# Pairing a minibinder with a strand of TehB

The starting design is an 84-residue minibinder that lays its second β-strand alongside a strand of its target, the putative S-adenosyl-L-methionine-dependent methyltransferase TehB from Pseudovibrio. All structures here are predicted, and every binding outcome is computed from them rather than measured.

Target sequence: MQKYDKVYAKDESYFGHTSKQFTTLFSNLDFDSGTILDLGAGQGRDAIFLAKRGYNVIALDSSKVGLDQLEARAQAENLAIEIVHADALGYNPPQDLDAIVADRFFHELPNNARVKLLQRMLGNLRSGGYMLIADEKSVLPNLRDTLKKEKFEFLRDKNGILFTYKP

Starting binder sequence: MEIRVREGVDAADIEAVVEEVLERIRSARGPSRIVLANGFLPDGRRVFVKVQFDEEGRPVEAEVYEIKSPDEPPELIAEIDFRA

Modelled complex:
């Protein structure tokens, strides 16, 4: 049991990427301060990483347990984070976000909600803002098509990652 | 609003830093949330501010901690009860 869980945690093909690969993409953002929304933040691995880089992070999740762990860590490390306990489908983010990050988030949604939510969230990005998605291979095609229809520029579309920006 | 401060702390400075934090975080209204933010008192002391919000997006409570050095735990220097 424990050995099998450790193997699955290391298996990049299980999710199409590792968290290190996704967080490495944050170094390619062309701004060094700004507001980033983390959709489905969970325990906050991405949110913590972004806050340590000096971004204003909004960490949204519907699970209180994960967000409590994020709060405790952020407070212990004096990290600036806004923590929002809400369902993303009913959440209205600020306008002119510099980036939105969705790391293994969209697969948690019903199929019929994924594209509609993405389209709405893209409207909250400023011109030149980034949309970063990492998810299961089966989830990405409709999200990719949505980004193309909205004329987003693709910097990476590989290994389960869509790294894009709003023209 | 009720502000409680420790000795050597000016309540007006606490109000000022919390107002500055609230201005920076004018996000969409909505569900309960917690904001953790860095700031400075008017006298230059570095602080860490925690603000809790109700489901209507109104601040309920705040805690302000002074950060004296990376080797010491932050010290709680003020509490605000916005409901009072």

Backbone hydrogen bonds join binder Ile34 to target Ile83 and binder Leu36 to target Ile81. On one face of this pairing, binder Arg33 and Val35 rest against target Glu82, with the arginine forming a salt bridge. On the other face lies a target helix, where Glu71 pairs with binder Lys50 and Gln75 hydrogen-bonds to binder Tyr65. The helix leads into a loop bearing target Asn78, which is met by binder Asn38, Phe48 and Ile67.

Each candidate is made from, and compared with, the working design, meaning the best design so far.

## The paired strand and its neighbors

With N38K in place, predicted binding is weaker than for the working design. Binder Asn38 hydrogen-bonds to the backbone of target Asn78, whereas the lysine in this candidate only leans against that residue. Losing a directional bond probably accounts for the decline, and the candidate is set aside.

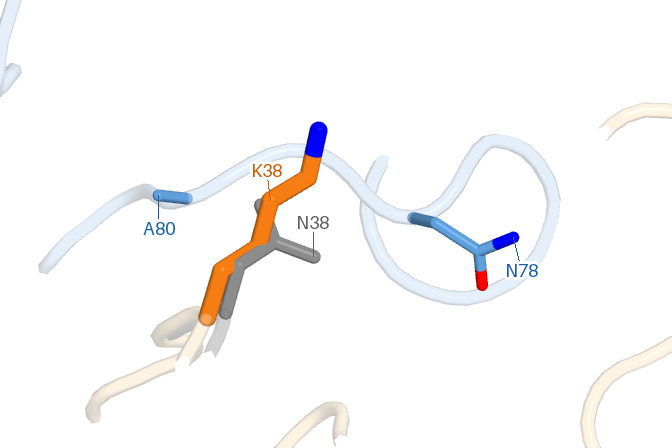
N38K beside target Asn78 and Ala80, with the old side chain in gray, the new one in orange and target residues in blue. Here and below, any dashes link polar atoms that lie close in one sampled model; a bond that most other predictions lack is treated as absent in the text.

In a word, the prediction for V35Y is worse, and by a wide margin. Binder Val35 sits against target Glu82, but the tyrosine variant has no reliable placement on the target. A compact, β-branched side chain suits a strand, and a large ring may be hard to fit here. Valine stays.

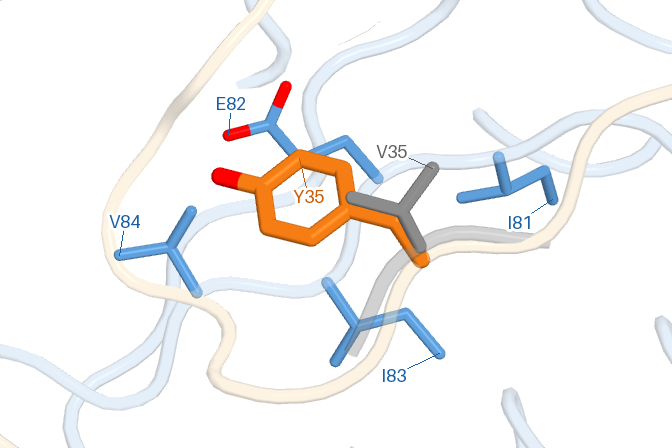
V35Y overlaid on the earlier pose, with target Ile81, Glu82, Ile83 and Val84.

L36F+A37S+F48A versus the working design: much weaker predicted binding. Beforehand, binder Leu36 touches target Ala74, binder Ala37 grazes target Ala80, and binder Phe48 covers target Gln75, Asn78 and Leu79. Afterward, the bound arrangement is uncertain. Cutting the ring at position 48 back to a methyl group could leave a gap, although the three effects cannot be separated. None is carried forward.

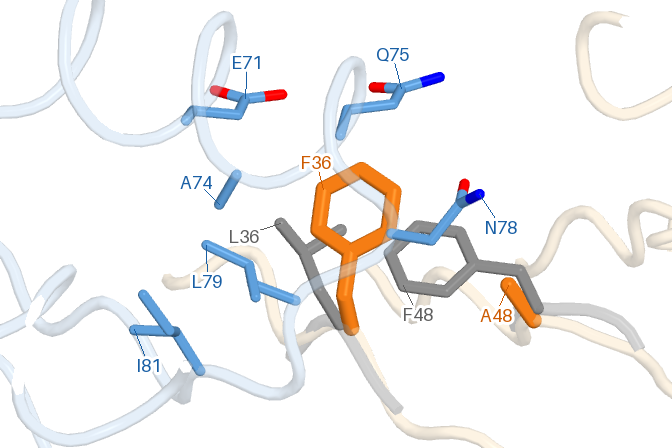
L36F and F48A overlaid on the earlier pose, near target Ala74, Gln75, Asn78 and Leu79.

When I25V+R33M+V35S+I67L is applied, binding is expected to weaken. The binder settles differently: its Ser35 takes over the backbone pairing with target Ile83 and hydrogen-bonds to target Glu71, while its Met33 pairs with the backbone of target His85. The salt bridge from binder Arg33 to target Glu82 is gone, as is the faint contact from position 25, and binder position 67 moves from target Asn78 to Gln75.

Backbone bonds can form in more than one register, so the original side chains may help select the alignment. The working design is unchanged.

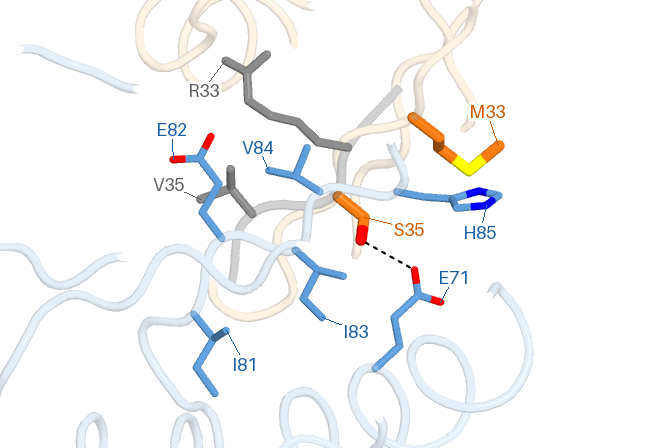
R33M and V35S with target Glu71 and the stretch from Ile81 to His85.

Provided A28Y+I34R+F48M is present, the binder's modelled hold loosens greatly. No dependable complex emerges, so only the old contacts offer clues. Binder Ala28 is peripheral, binder Phe48 covers the end of the target helix, and binder Ile34 lies against target Glu71. Arginine might seem a natural partner for that glutamate, but it replaces a strand-favoring residue within the pairing, which is one possible cost. All three mutations are dropped.

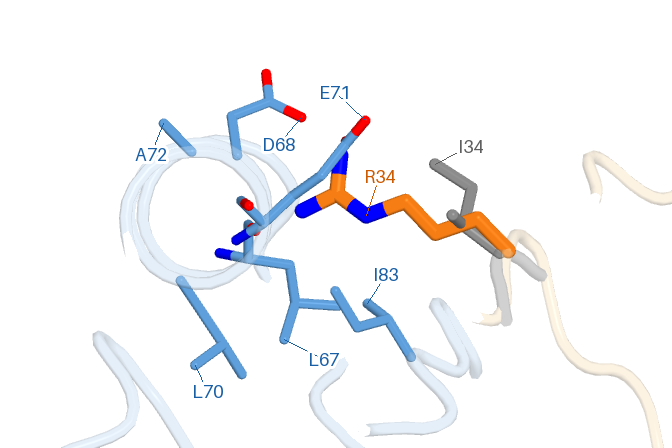
I34R overlaid on the earlier pose, near target Asp68, Glu71 and Ile83.

Should R33W+I34V+F48P be made, predicted recognition deteriorates sharply, leaving no trustworthy pose. Tryptophan cannot reproduce the salt bridge from binder Arg33 to target Glu82, and valine offers target Glu71 less surface than isoleucine does. Proline, which lacks a backbone NH, may also disrupt the binder's third strand. Any of these could contribute, and the candidate is discarded.

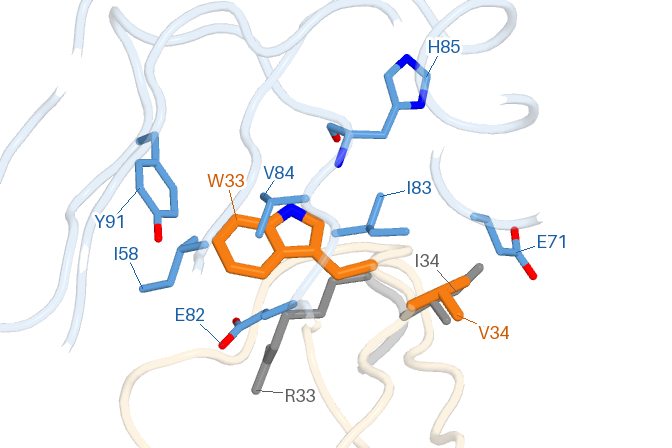
R33W and I34V overlaid on the earlier pose, near target Glu71, Glu82, Ile83 and Val84.

## The sheet facing the target helix

With A28E+S32T+N38L+K50T in place, computed binding is far weaker, and the binder's position is unresolved. Binder Ala28 and Ser32 only brush the target to begin with. The likelier losses are therefore the hydrogen bond from binder Asn38 to target Asn78 and the salt bridge from binder Lys50 to target Glu71, which the new side chains cannot supply. The working design stands.

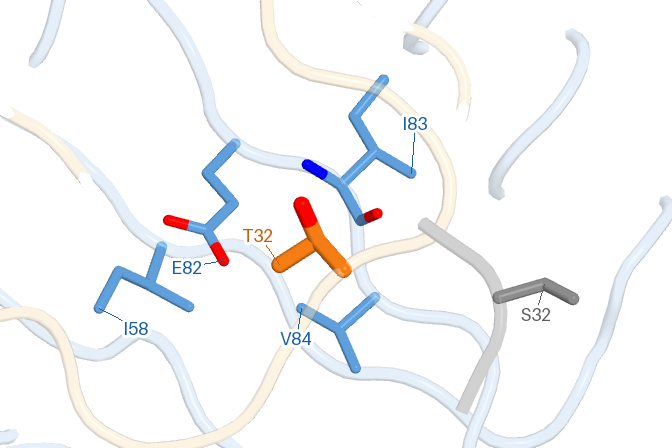
S32T overlaid on the earlier pose, with target Ile58, Glu82, Ile83 and Val84.

Summed up briefly, the prediction for K50N is much worse. Binder Lys50 reaches from the third strand to target Glu71, and with a shorter, neutral asparagine there, no convincing complex forms. Because this mutation stands alone, it suggests that the lysine's charge, reach or both help anchor the binder. Lysine is retained.

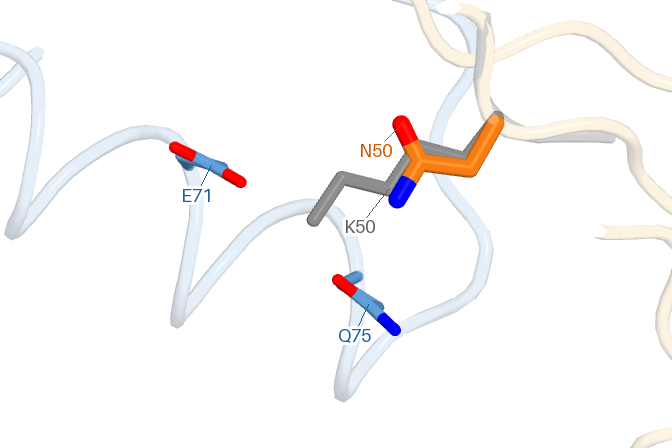
K50N overlaid on the earlier pose, with target Glu71 and Gln75.

Set against the working design, F48W is far weaker in predicted binding. Binder Phe48 fits against target Gln75, Asn78 and Leu79, where helix turns into loop, while the tryptophan variant cannot be placed with confidence. The larger indole may crowd this corner, and it is not adopted.

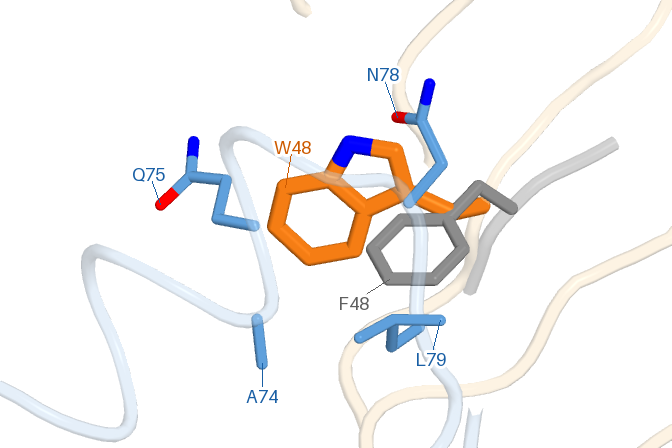
F48W with target Ala74, Gln75, Asn78 and Leu79.

When F48L is applied, binding is predicted to strengthen. Binder Leu48 gives up target Leu79 but still meets Gln75 and Asn78. Nearby, binder Leu36 gains packing against target Ile81, and binder Tyr65 against target Gln75. A somewhat smaller hydrophobic side chain apparently lets its neighbors settle closer while still filling the corner. F48L enters the working design.

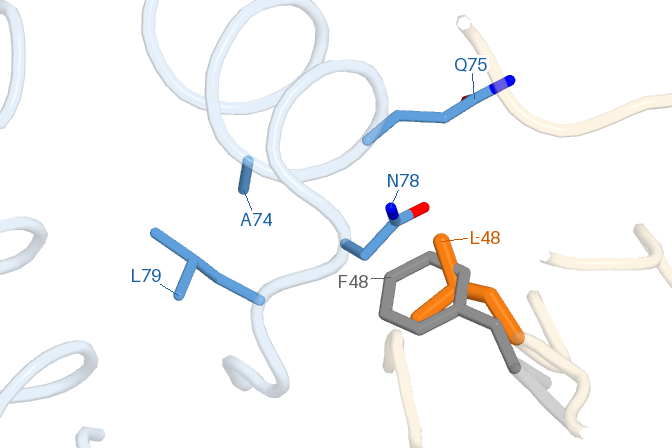
F48L with target Ala74, Gln75, Asn78 and Leu79.

## The flanking loops and adjoining strands

Provided P31V+S32T+Y65F is present, the binder's hold is expected to tighten greatly. Binder Val31 keeps the proline's contacts with target Val84 and Tyr91 but leaves Ala86, and binder Thr32 only skims the target strand. Binder Phe65 still lies against target Gln75, without the tyrosine's hydrogen bond, while binder Arg26 gains contact with target Pro94.

Valine and threonine both favor extended backbones and may steady the entrance to the paired strand. The contacts alone do not explain so large a gain, and no single mutation can be credited. All three are carried forward.

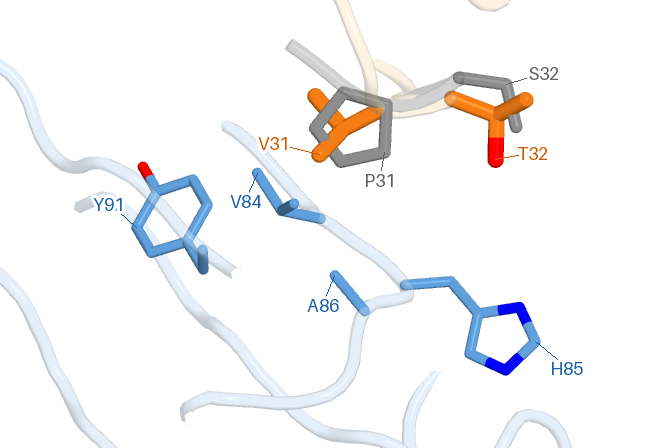
P31V and S32T with target Val84, His85, Ala86 and Tyr91.

Should S27P+L36F+N38K+S69D be made, modelled recognition improves. Binder Phe36 preserves the leucine's backbone pairing and its packing against target Ala74, Gln75 and Ile81, and extends to target Glu71 and Ile83. Binder Lys38 hydrogen-bonds to the backbone of target Asn78, which the working design's Asn38 only grazes, and binder Pro70 gains a backbone bond to the same residue. Binder position 27 remains off the target and position 69 marginal.

Fuller packing between the target's helix and strand is a plausible cause, though it is not isolated. N38K, unfavorable alone in the starting design, makes a different contact here, showing how a residue's role depends on its surroundings. All four mutations join the working design.

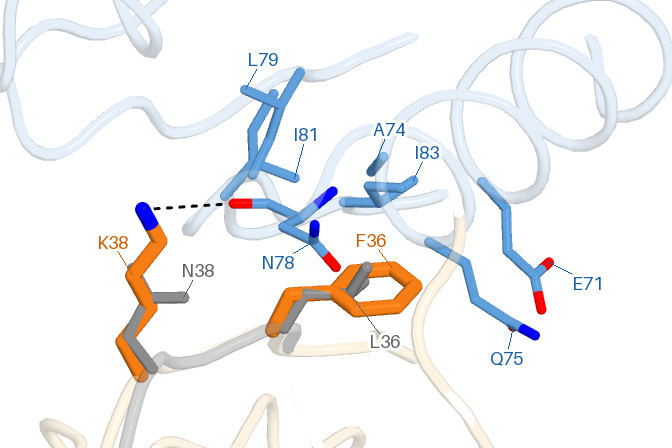
L36F and N38K near target Glu71, Ala74, Gln75, Asn78, Ile81 and Ile83.

With T32I+R33S+I67D+P74E in place, predicted binding is much weaker. Binder Ser33 loses the arginine's salt bridge to target Glu82 and most of its packing, while position 32 stays marginal. Binder Arg26 also lets go of target Glu82 and Pro94, and binder Val31 of target Tyr91. At the other end, binder Asp67 adds a hydrogen bond to target Asn78, but binder Glu74 keeps only target Ala76, where proline also reached Asn78. The new bond seemingly cannot repay these losses, and the candidate is rejected.

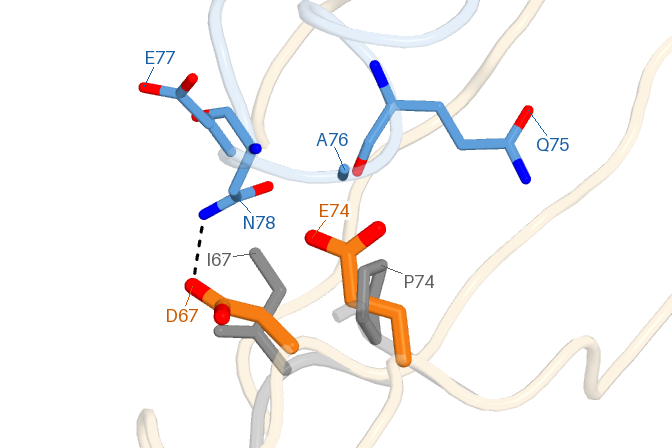
P74E and I67D with target Gln75, Ala76, Glu77 and Asn78.

## The binder's helix

In a word, the prediction for E20R is neutral. Binder position 20 lies in the first helix, and neither glutamate nor arginine makes lasting contact with the target, which probably explains why reversing the charge matters so little. The working design keeps Glu20.

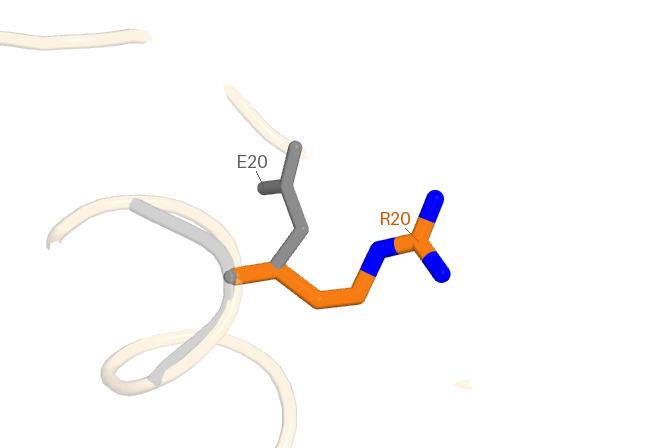
E20R, with no target residue near enough to be drawn.

## The loop at binder position 26 and the sheet face

R26T+R33K+L48V+K50N versus the working design: far weaker computed binding, with no well-defined pose. Binder Arg26 and Arg33 both form salt bridges with target Glu82, and binder Lys50 engages target Glu71 and Gln75. The mutations keep a positive charge at position 33, remove those at 26 and 50, and shorten the side chain at 48. K50N is already damaging alone in the starting design, so it is a reasonable suspect, though the others may contribute. None is kept.

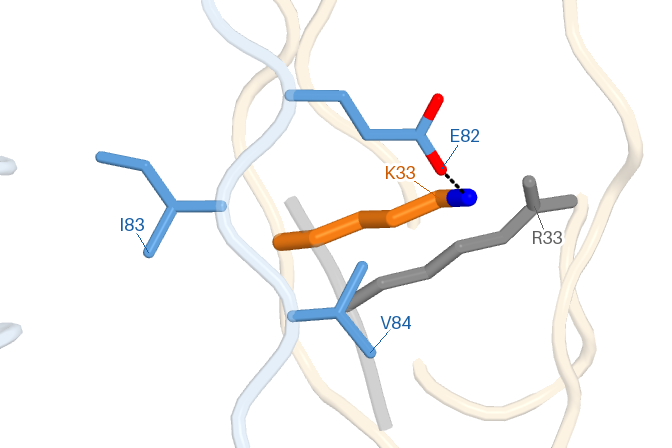
R33K with target Glu82, Ile83 and Val84.

When R26P+F36A+K38T is applied, binding is expected to weaken severely. The new contacts cannot be assigned reliably. Alanine would, however, vacate the space that binder Phe36 fills between the target's helix and strand. Proline cannot replace the polar links from binder Arg26 to target Glu82 and Tyr91, and binder Thr38 may miss the backbone of target Asn78. The working design stays as it is.

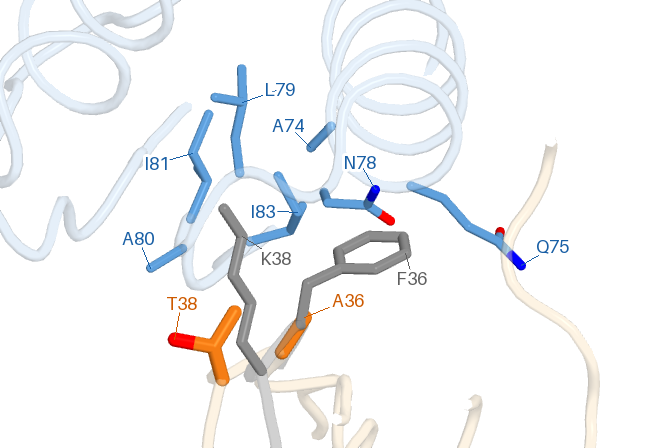
F36A and K38T overlaid on the earlier pose, near target Ala74, Gln75, Asn78 and Ile81.

Provided R26V+L48V+F65H is present, the predicted hold loosens greatly. Binder Val26 still touches target Pro94 but forfeits the arginine's bonds to target Glu82 and Tyr91. Binder Val48 no longer reaches target Gln75, although binder His65 adds a hydrogen bond there. Binder Lys38, Pro70 and Glu72 all lose their hydrogen bonds with target Asn78. Losses at both ends of the interface probably outweigh the added bond, and these mutations are left out.

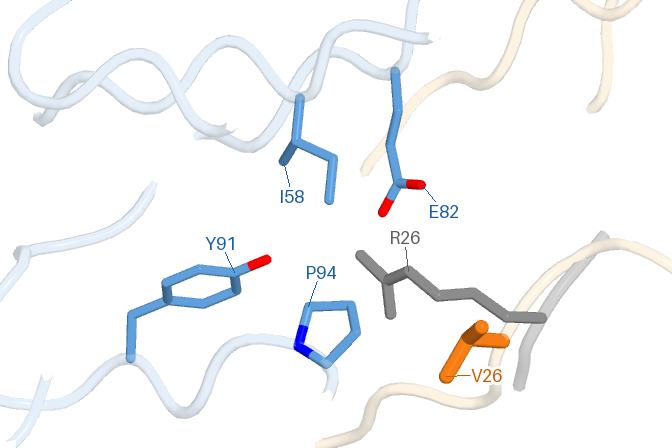
R26V with target Ile58, Glu82, Tyr91 and Pro94.

## The whole interface

The best design overall carries S27P+P31V+S32T+L36F+N38K+F48L+Y65F+S69D. It is predicted to bind far better than the starting design, and its interface is modelled with confidence.

Final binder sequence: MEIRVREGVDAADIEAVVEEVLERIRPARGVTRIVFAKGFLPDGRRVLVKVQFDEEGRPVEAEVFEIKDPDEPPELIAEIDFRA

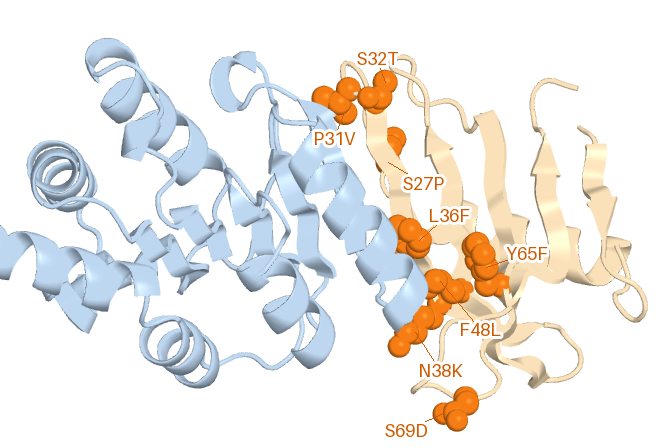
The final complex, with the target in pale blue, the binder in pale orange and side chains that differ from the start as orange spheres.

The predictions favor a binder whose Ile34 and Phe36 pair through their backbones with target Ile83 and Ile81, with a compact valine between them. Long, positive side chains flank this pairing: binder Arg26 and Arg33 for target Glu82, and binder Lys50 for target Glu71.

Against the target helix, the favored surface is hydrophobic and closely sized. Leucine at binder position 48 is the only gain traced to a single mutation, while binder Phe36 and Phe65 belong to favorable combinations. At the ends of the site, binder Val31 rests on target Val84 and Tyr91, and binder Lys38, Ile67 and the loop from Pro70 to Pro74 surround target Asn78.

The predictions disfavor tyrosine at binder position 35, tryptophan at 48 and loss of the lysine at 50. They also disfavor combinations that remove either interface arginine or shrink position 36 or 48 below the size of leucine. An added hydrogen bond is not expected to help when established salt bridges and packing are lost along the way.